The target is mitochondrial glutathione S-transferase 3 from a Mucoromycotina fungus. Its binding site is a largely helical surface, with a hydrophobic stretch bordered by charged residues, and the binder is a 92-residue minibinder of three helices.

Target sequence: MPITIPSEYGYVLAASAASALQLVWLAAGVGGARKKAGIPYPYVYAERSQVEKADAEKEKALNLFNCAQRAHQNTLENFPAFNTMLLIGGISHPELSAGAGAVYIFGRILYATGYKTGEPKKRTRGSISYLGFLVLLYTTGSTIYTLLK

Starting binder: GIRALIKILKEFEKALKEFDKNLEHSDDKEQVEIDIRLIRDMKKFFDKILDEFEKPINKDDPESKKMWKIMQKLVRASFEAEIEEIEEELKQ

Folding the sequences together gives this model.
Amino acid sequence: MPITIPSEYGYVLAASAASALQLVWLAAGVGGARKKAGIPYPYVYAERSQVEKADAEKEKALNLFNCAQRAHQNTLENFPAFNTMLLIGGISHPELSAGAGAVYIFGRILYATGYKTGEPKKRTRGSISYLGFLVLLYTTGSTIYTLLK
Amino acid sequence: GIRALIKILKEFEKALKEFDKNLEHSDDKEQVEIDIRLIRDMKKFFDKILDEFEKPINKDDPESKKMWKIMQKLVRASFEAEIEEIEEELKQ
């Protein structure tokens, strides 16, 4: 017997697929930044002492590698929670959940641009992602409530 | 729909490449100018994303429309605050 999925859930599936591709793209970016910084495997980050000893050009490359790695790792760490809430919340609220998912995904990119300004506090511009995640908590809770009532 | 979202994504990528390129050749004073240009561009892209989802979400239900409106206001307020902060920095 076929299972019918409403066409509006296509927005949710697109957002989920986009988030997976974003992870792949972030991983590729880490590889590029690692090569420019000269950090060999298996080291995950450049050490603070390496950064402090480096001349300006090397310091910039090391910092960009650390930023790329941190952005990838943070996104990977949150990927299961984000996709769980997106896929569940999308059952009752497919369009709202996909929209919130889009805000989340692009907000992660704003986080990275904040680091590139040289003022670490500006990375908080990416906290817009939390607004998307909060809406997904709402849609997830709404879905569960609707199904259990 | 999706065609509009792909166009927004292409414009978003172009703005990010321009930001990275301009930072490579900037001095400290130019970096603040480059940053506010990026934030203004990002605000435009987020506005387009928020607008693109408004019609589909309005069809979902009244609660979804309300939640979306609140999120729109908060996202826009966050950008406005960031722009104001950087504009103050430029006056130095």
């Amino acid at each position: 017997m076929p299972i019918t999925i409403p066409s509006e859930y296509g927005y949710v599936l697109a957002a989920s697929a986009a988030s997976a591709l974003q992870l792949v793209w972030l991983a590729a970016g880490v590889g590029g930044a690692r090569k420019k910084a000269g950090i060999p495997y298996p080291y995950v980050y450049a050490e603070r002492s390496q950064v402090e000893k480096a001349d300006a050009e090397k310091e910039k490359a090391l910092n960009l590698f650390n930023c790329a790695q941190r952005a990838h790792q943070n996104t990977l760490e949150n990927f299961p929670a984000f996709n769980t809430m997106l896929l569940i919340g999308g059952i009752s609220h497919p369009e709202l959940s996909a929209g919130a998912g889009a805000v989340y995904i692009f907000g992660r990119i704003l986080y990275a641009t904040g680091y590139k300004t040289g003022e670490p506090k500006k990375r908080t511009r990416g906290s817009i992602s939390y607004l998307g995640f909060l809406v997904l908590l709402y849609t997830t809770g709404s879905t569960i409530y609707t199904l259990l009532k | 729909g999706i065609r509009a979202l792909i166009k927004i994504l292409k414009e978003f990528e172009k703005a990010l490449k321009e930001f990275d390129k301009n930072l490579e050749h900037s001095d400290d004073k130019e970096q603040v100018e480059i940053d506010i240009r990026l934030i203004r561009d990002m605000k435009k892209f987020f506005d387009k994303i928020l607008d693109e989802f408004e019609k589909p979400i309005n069809k979902d239900d009244p609660e979804s429309k309300k939640m979306w409106k609140i999120m729109q206001k908060l996202v826009r307020a966050s950008f406005e605050a960031e722009i104001e902060e950087i504009e103050e920095e430029l006056k130095q």

All structures and effects of substitutions described here are computed, not measured. Each trial modifies the best design so far, called the reference, and is compared with it.

## Trial 1: F79H

Is the predicted effect of F79H on affinity positive, negative or null?

Result: Strongly negative in the model. F79, in the binder's third helix, rests against target L110 and I128. With histidine there, the binder cannot be placed reliably, perhaps because a polar ring suits these greasy neighbors poorly. F79 stays.

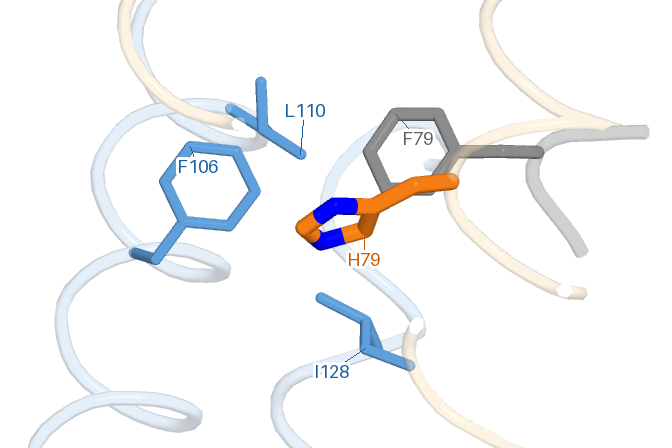
F79H near target F106, L110 and I128, with the old side chain gray, the new one orange and target residues blue. Throughout, dashed lines are the polar contacts of just the one model drawn; the discussion ignores those that don't recur across predictions.

## Trial 2: F19I

Does the F19I variant show enhanced predicted affinity over the reference?

Result: No, it is predicted to be greatly diminished. F19, in the binder's first helix, lies against target T113 and K116. Isoleucine meets target W25 instead, and binder F12 trades target F106 for A18. The flat ring may help keep this helix in register, and it is retained.

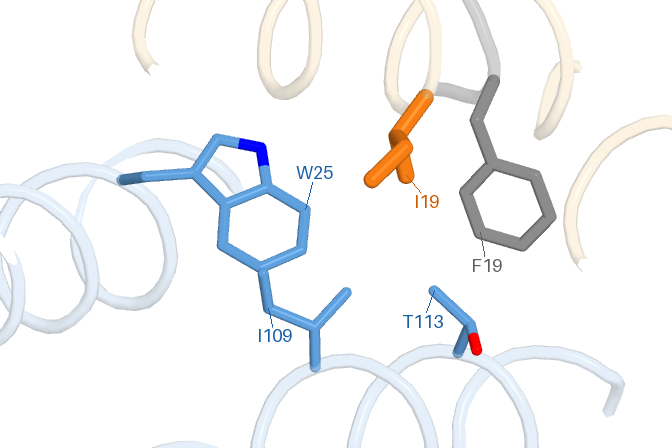
F19I with target W25, I109 and T113, the old binder overlaid on the new pose.

## Trial 3: D27S+L74M

Is D27S+L74M a predicted upgrade for binding?

Result: No, it's a sideways move in the model. Binder loop position 27 has no lasting target contact either way. In the third helix, methionine touches target L131 just as leucine does, one hydrophobic chain standing in for another. Neither substitution is kept.

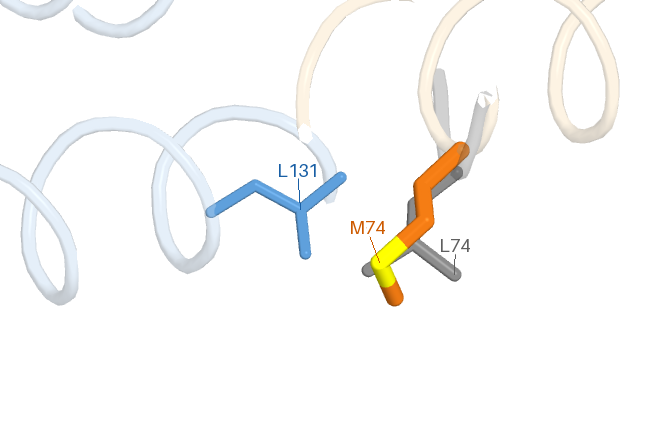
L74M beside target L131.

## Trial 4: D20Q+M42W

With D20Q+M42W, is the binder predicted to become less sticky?

Result: Yes, far less sticky by prediction. Binder D20, in the first helix, forms a salt bridge with target K116, while M42, in the second, touches target L110. The variant has no dependable modelled position. Lost charge, added bulk or both could be responsible, and the pair is dropped.

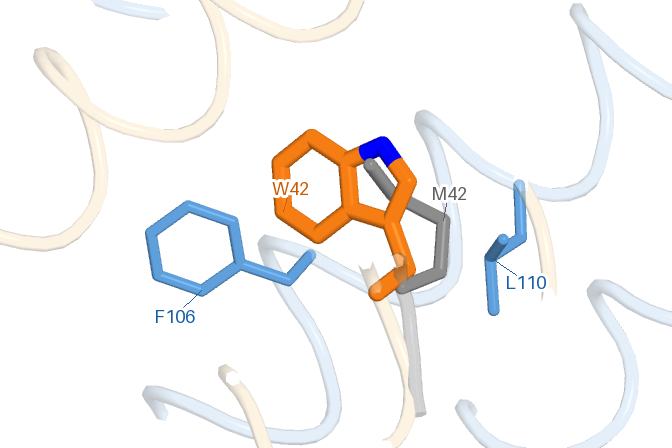
M42W near target F106 and L110, the variant overlaid on the earlier design's pose.

## Trial 5: S64T

What is the expected binding outcome of S64T?

Result: Likely comparable to the reference. Threonine keeps a hydroxyl at this third-helix position, along with serine's hydrogen bond to target H93 and contact with L96. Packing changes farther along the helix make little apparent difference. S64 remains.

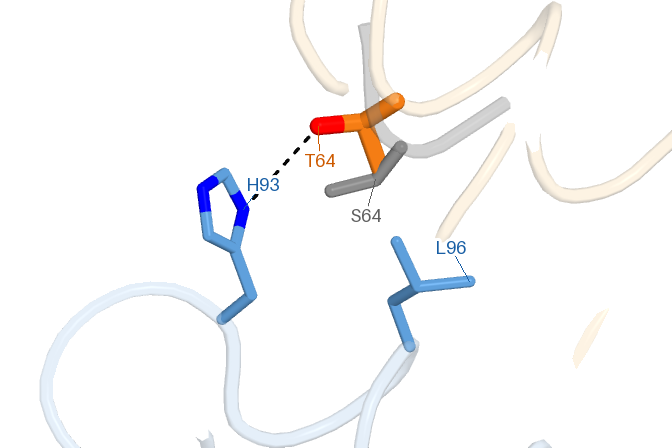
S64T with target H93 and L96.

## Trial 6: D60R

If we introduce D60R, does predicted binding go down?

Result: No, predicted binding goes up. D60, at the end of the binder's second helix, puts a negative charge near target E95. Arginine forms a salt bridge with that glutamate and also touches target P94. Turning repulsion into attraction plausibly outweighs the loss of binder S64's hydrogen bond to target H93. This variant becomes the reference.

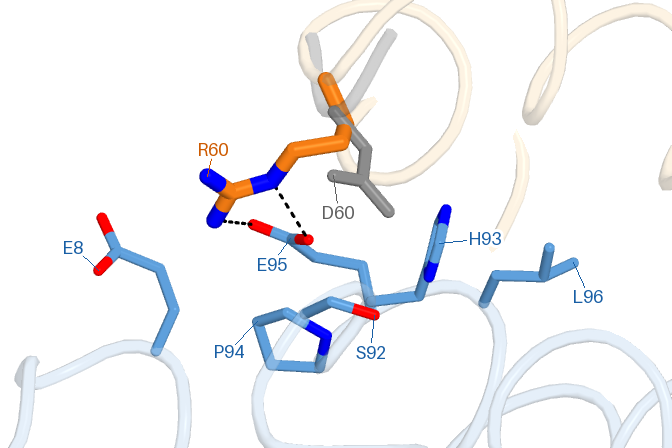
D60R among target E8, S92, H93, P94, E95 and L96.

## Trial 7: S64L+F79M+E82D

Is the computed effect of S64L+F79M+E82D on affinity positive, negative or null?

Result: Computed to be sharply negative. The binder shifts, and all three third-helix positions change partners. Position 64 moves from target L96 to Y145, and position 79 from target L110 and I128 to Y130. The shorter acid at 82 hydrogen-bonds to target Y130 in place of a salt bridge with R125. No single substitution can be blamed, and none is kept.

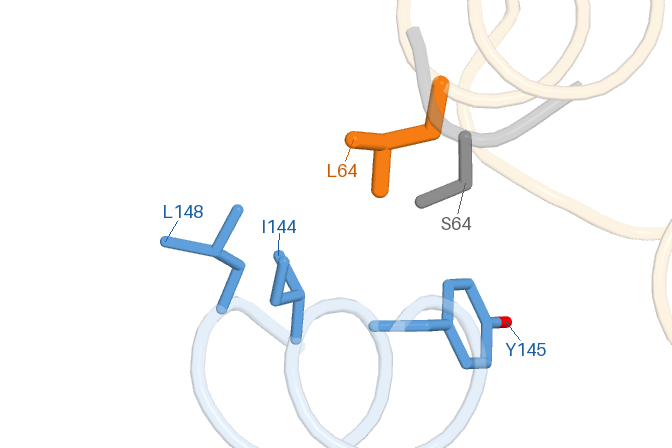
S64L with target I144, Y145 and L148, the old binder overlaid on the new pose.

## Trial 8: E63R+S64I

Does E63R+S64I enhance modelled affinity?

Result: No, modelled affinity is diminished. Binder position 63 only grazes target Y138 with either charge. Isoleucine at 64 keeps target L96 and adds H93, but binder L9 and F46 lose target F106 and L110, respectively. The cost may lie in this wider rearrangement. The reference stands.

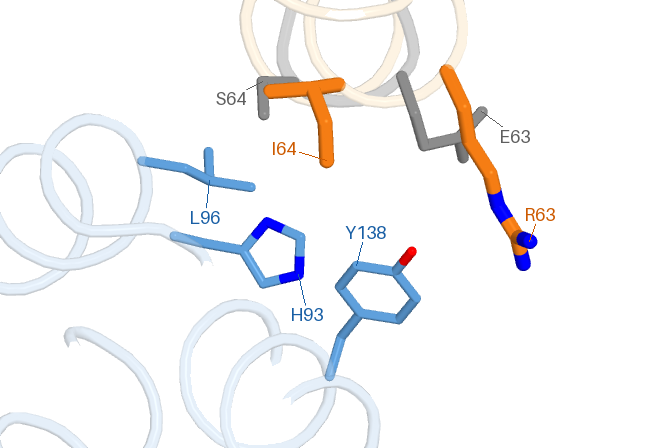
E63R+S64I near target H93, L96 and Y138.

## Trial 9: F19Y

Is F19Y an expected upgrade for binding?

Result: No, it's a predicted downgrade. Tyrosine holds on to target T113 but loses K116, and binder E89 loses its salt bridge to target K122. The setback is smaller than with isoleucine, suggesting that the site prefers a ring, ideally without a hydroxyl. F19 stays.

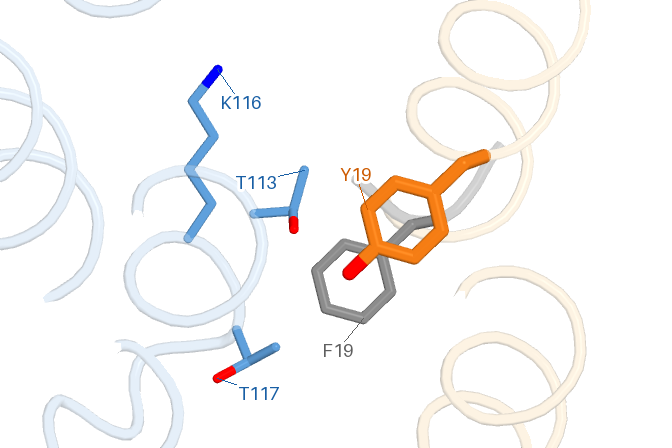
F19Y near target T113, K116 and T117.

## Trial 10: L23W+M71F+F79T

Does L23W+M71F+F79T make the modelled binder less sticky?

Result: Yes, less sticky in the model. Tryptophan at first-helix position 23 meets target T117 instead of K116. In the third helix, F71 keeps methionine's partners and adds target G132, while little T79 loses target L110 and scarcely reaches I128. Lost packing at 79 would fit trial 1, though it is not isolated here. All three are discarded.

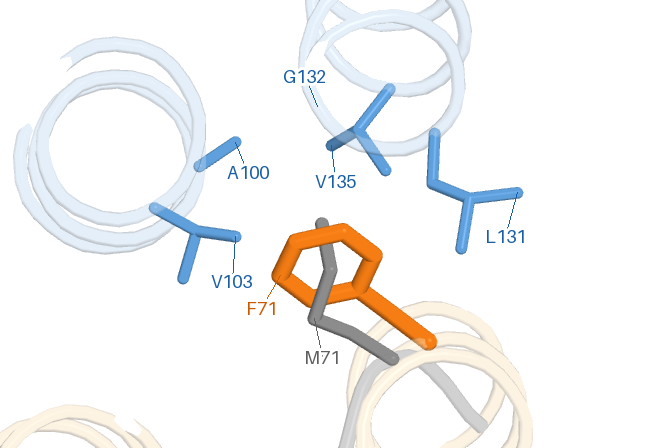
M71F among target A100, V103, L131, G132 and V135.

## Trial 11: S26A

How is S26A expected to affect binding?

Result: Binding is likely comparable to the reference. This binder loop residue has a backbone hydrogen bond with target K60, which persists with alanine, so the serine hydroxyl appears dispensable. The reference is unchanged.

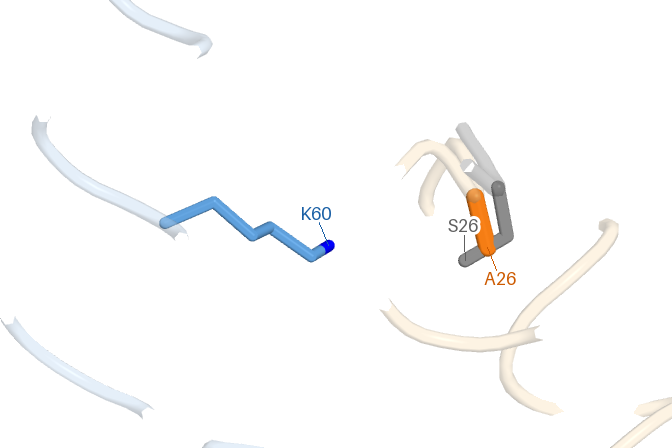
S26A beside target K60.

## Trial 12: W68A

If we introduce W68A, does computed binding fall?

Result: Yes, computed binding drops steeply. W68, in the binder's third helix, covers target L96 and G99. Glycine has no side chain, so it probably leaves room that a broad ring can fill. Alanine only brushes L96, and the distant salt bridge from binder D35 to target K122 also disappears. W68 stays.

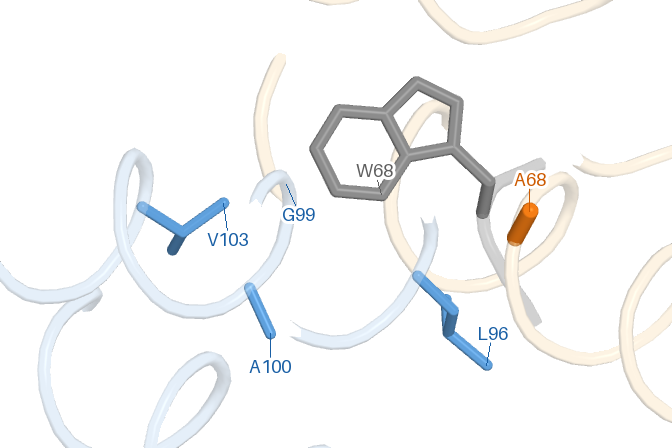
W68A with target L96, G99, A100 and V103.

## Trial 13: I2P+F12V+V75T

Is the predicted effect of I2P+F12V+V75T on affinity positive, negative or null?

Result: Predicted to be positive. Binder position 2 makes no persistent target contact as either residue. Also in the first helix, valine at 12 keeps target F106 but gives up I109, while third-helix T75 touches target I128 as valine did. Elsewhere, binder L5 gains target Y11 and M42 gains target F106, but other contacts vanish. The contacts offer no clear explanation, and all three substitutions enter the reference together.

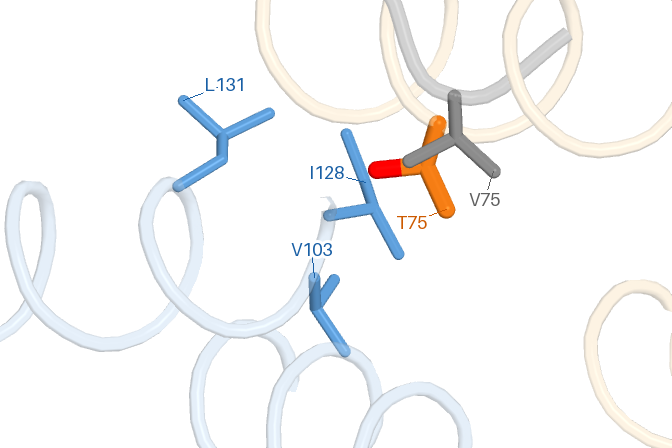
V75T near target V103, I128 and L131.

## Trial 14: L9F+F53L

Does L9F+F53L show enhanced predicted affinity?

Result: Yes, predicted affinity is enhanced. Binder L9 has no stable target contact in the reference, whereas the larger phenylalanine reaches target A14. In the second helix, leucine at 53 keeps target Y11 and A98 but releases E95 and G99. Nearby, binder I57 gains target L96 and R60 gains packing against target E95. Redistributing bulk may help the helices settle, though neither substitution is tested alone. Both are carried forward.

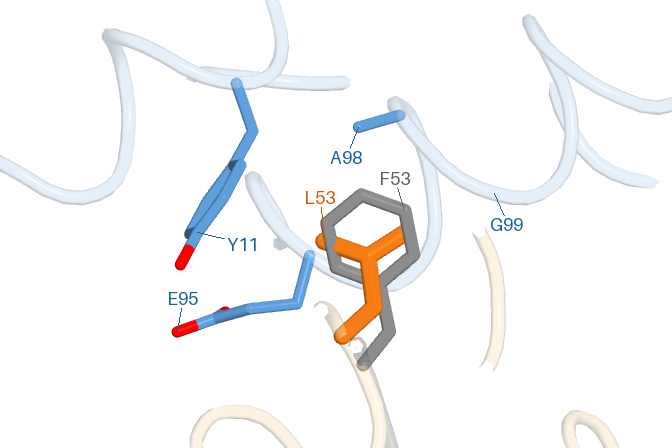
F53L with target Y11, E95, A98 and G99.

## Trial 15: S78H

Is S78H a modelled upgrade for binding?

Result: No, it's a sideways move by prediction. Histidine preserves serine's contact with target I128 and adds a hydrogen bond to the backbone of target R125. That bond may merely replace bonds to water. S78 stays.

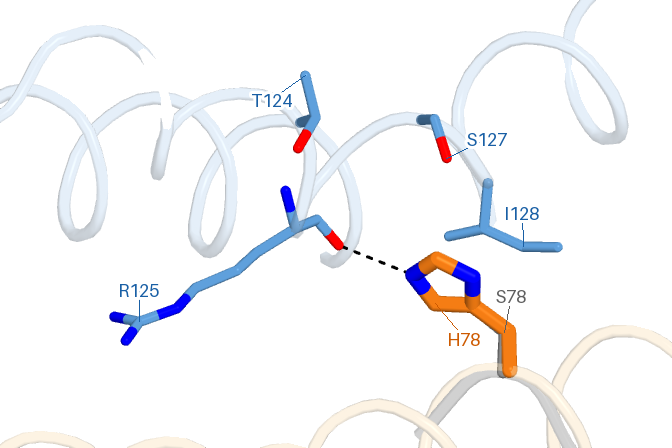
S78H near target T124, R125, S127 and I128.

## The overall best design

The best design comes from trial 14 and carries I2P+L9F+F12V+F53L+D60R+V75T. Its modelled interface is confident, and it is predicted to bind far better than the start.

Final binder: GPRALIKIFKEVEKALKEFDKNLEHSDDKEQVEIDIRLIRDMKKFFDKILDELEKPINKRDPESKKMWKIMQKLTRASFEAEIEEIEEELKQ

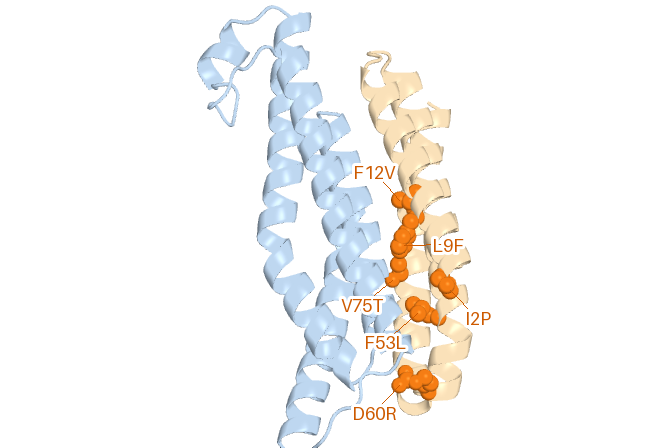
The final complex, with the target pale blue, the binder pale orange and side chains that differ from the start as orange spheres.

## What this target wants

The predictions favor a hydrophobic center with well-placed aromatic rings: binder W68 over target L96 and G99, F79 against target L110, and F19 against target T113. Binder M42, F46 and M71 fill out the contact along the target surface running from V103 to L110.

Around that center, they favor complementary charge. The clearest case is arginine at binder position 60, which pairs with target E8 and E95 in the final model. Binder D20, E24 and D35 pair with target K116, K36 and R125, respectively, though none is tested alone. Smaller side chains at binder positions 12 and 53 and a ring at 9 are favored only as parts of their combinations.

The predictions argue against an acid at binder position 60, alanine at 68, histidine at 79, and isoleucine or tyrosine at 19. Binder position 64 accepts serine or threonine, while larger hydrophobic residues there appear only in combinations that fare worse. An extra contact, as with S78H, does not by itself promise better predicted binding.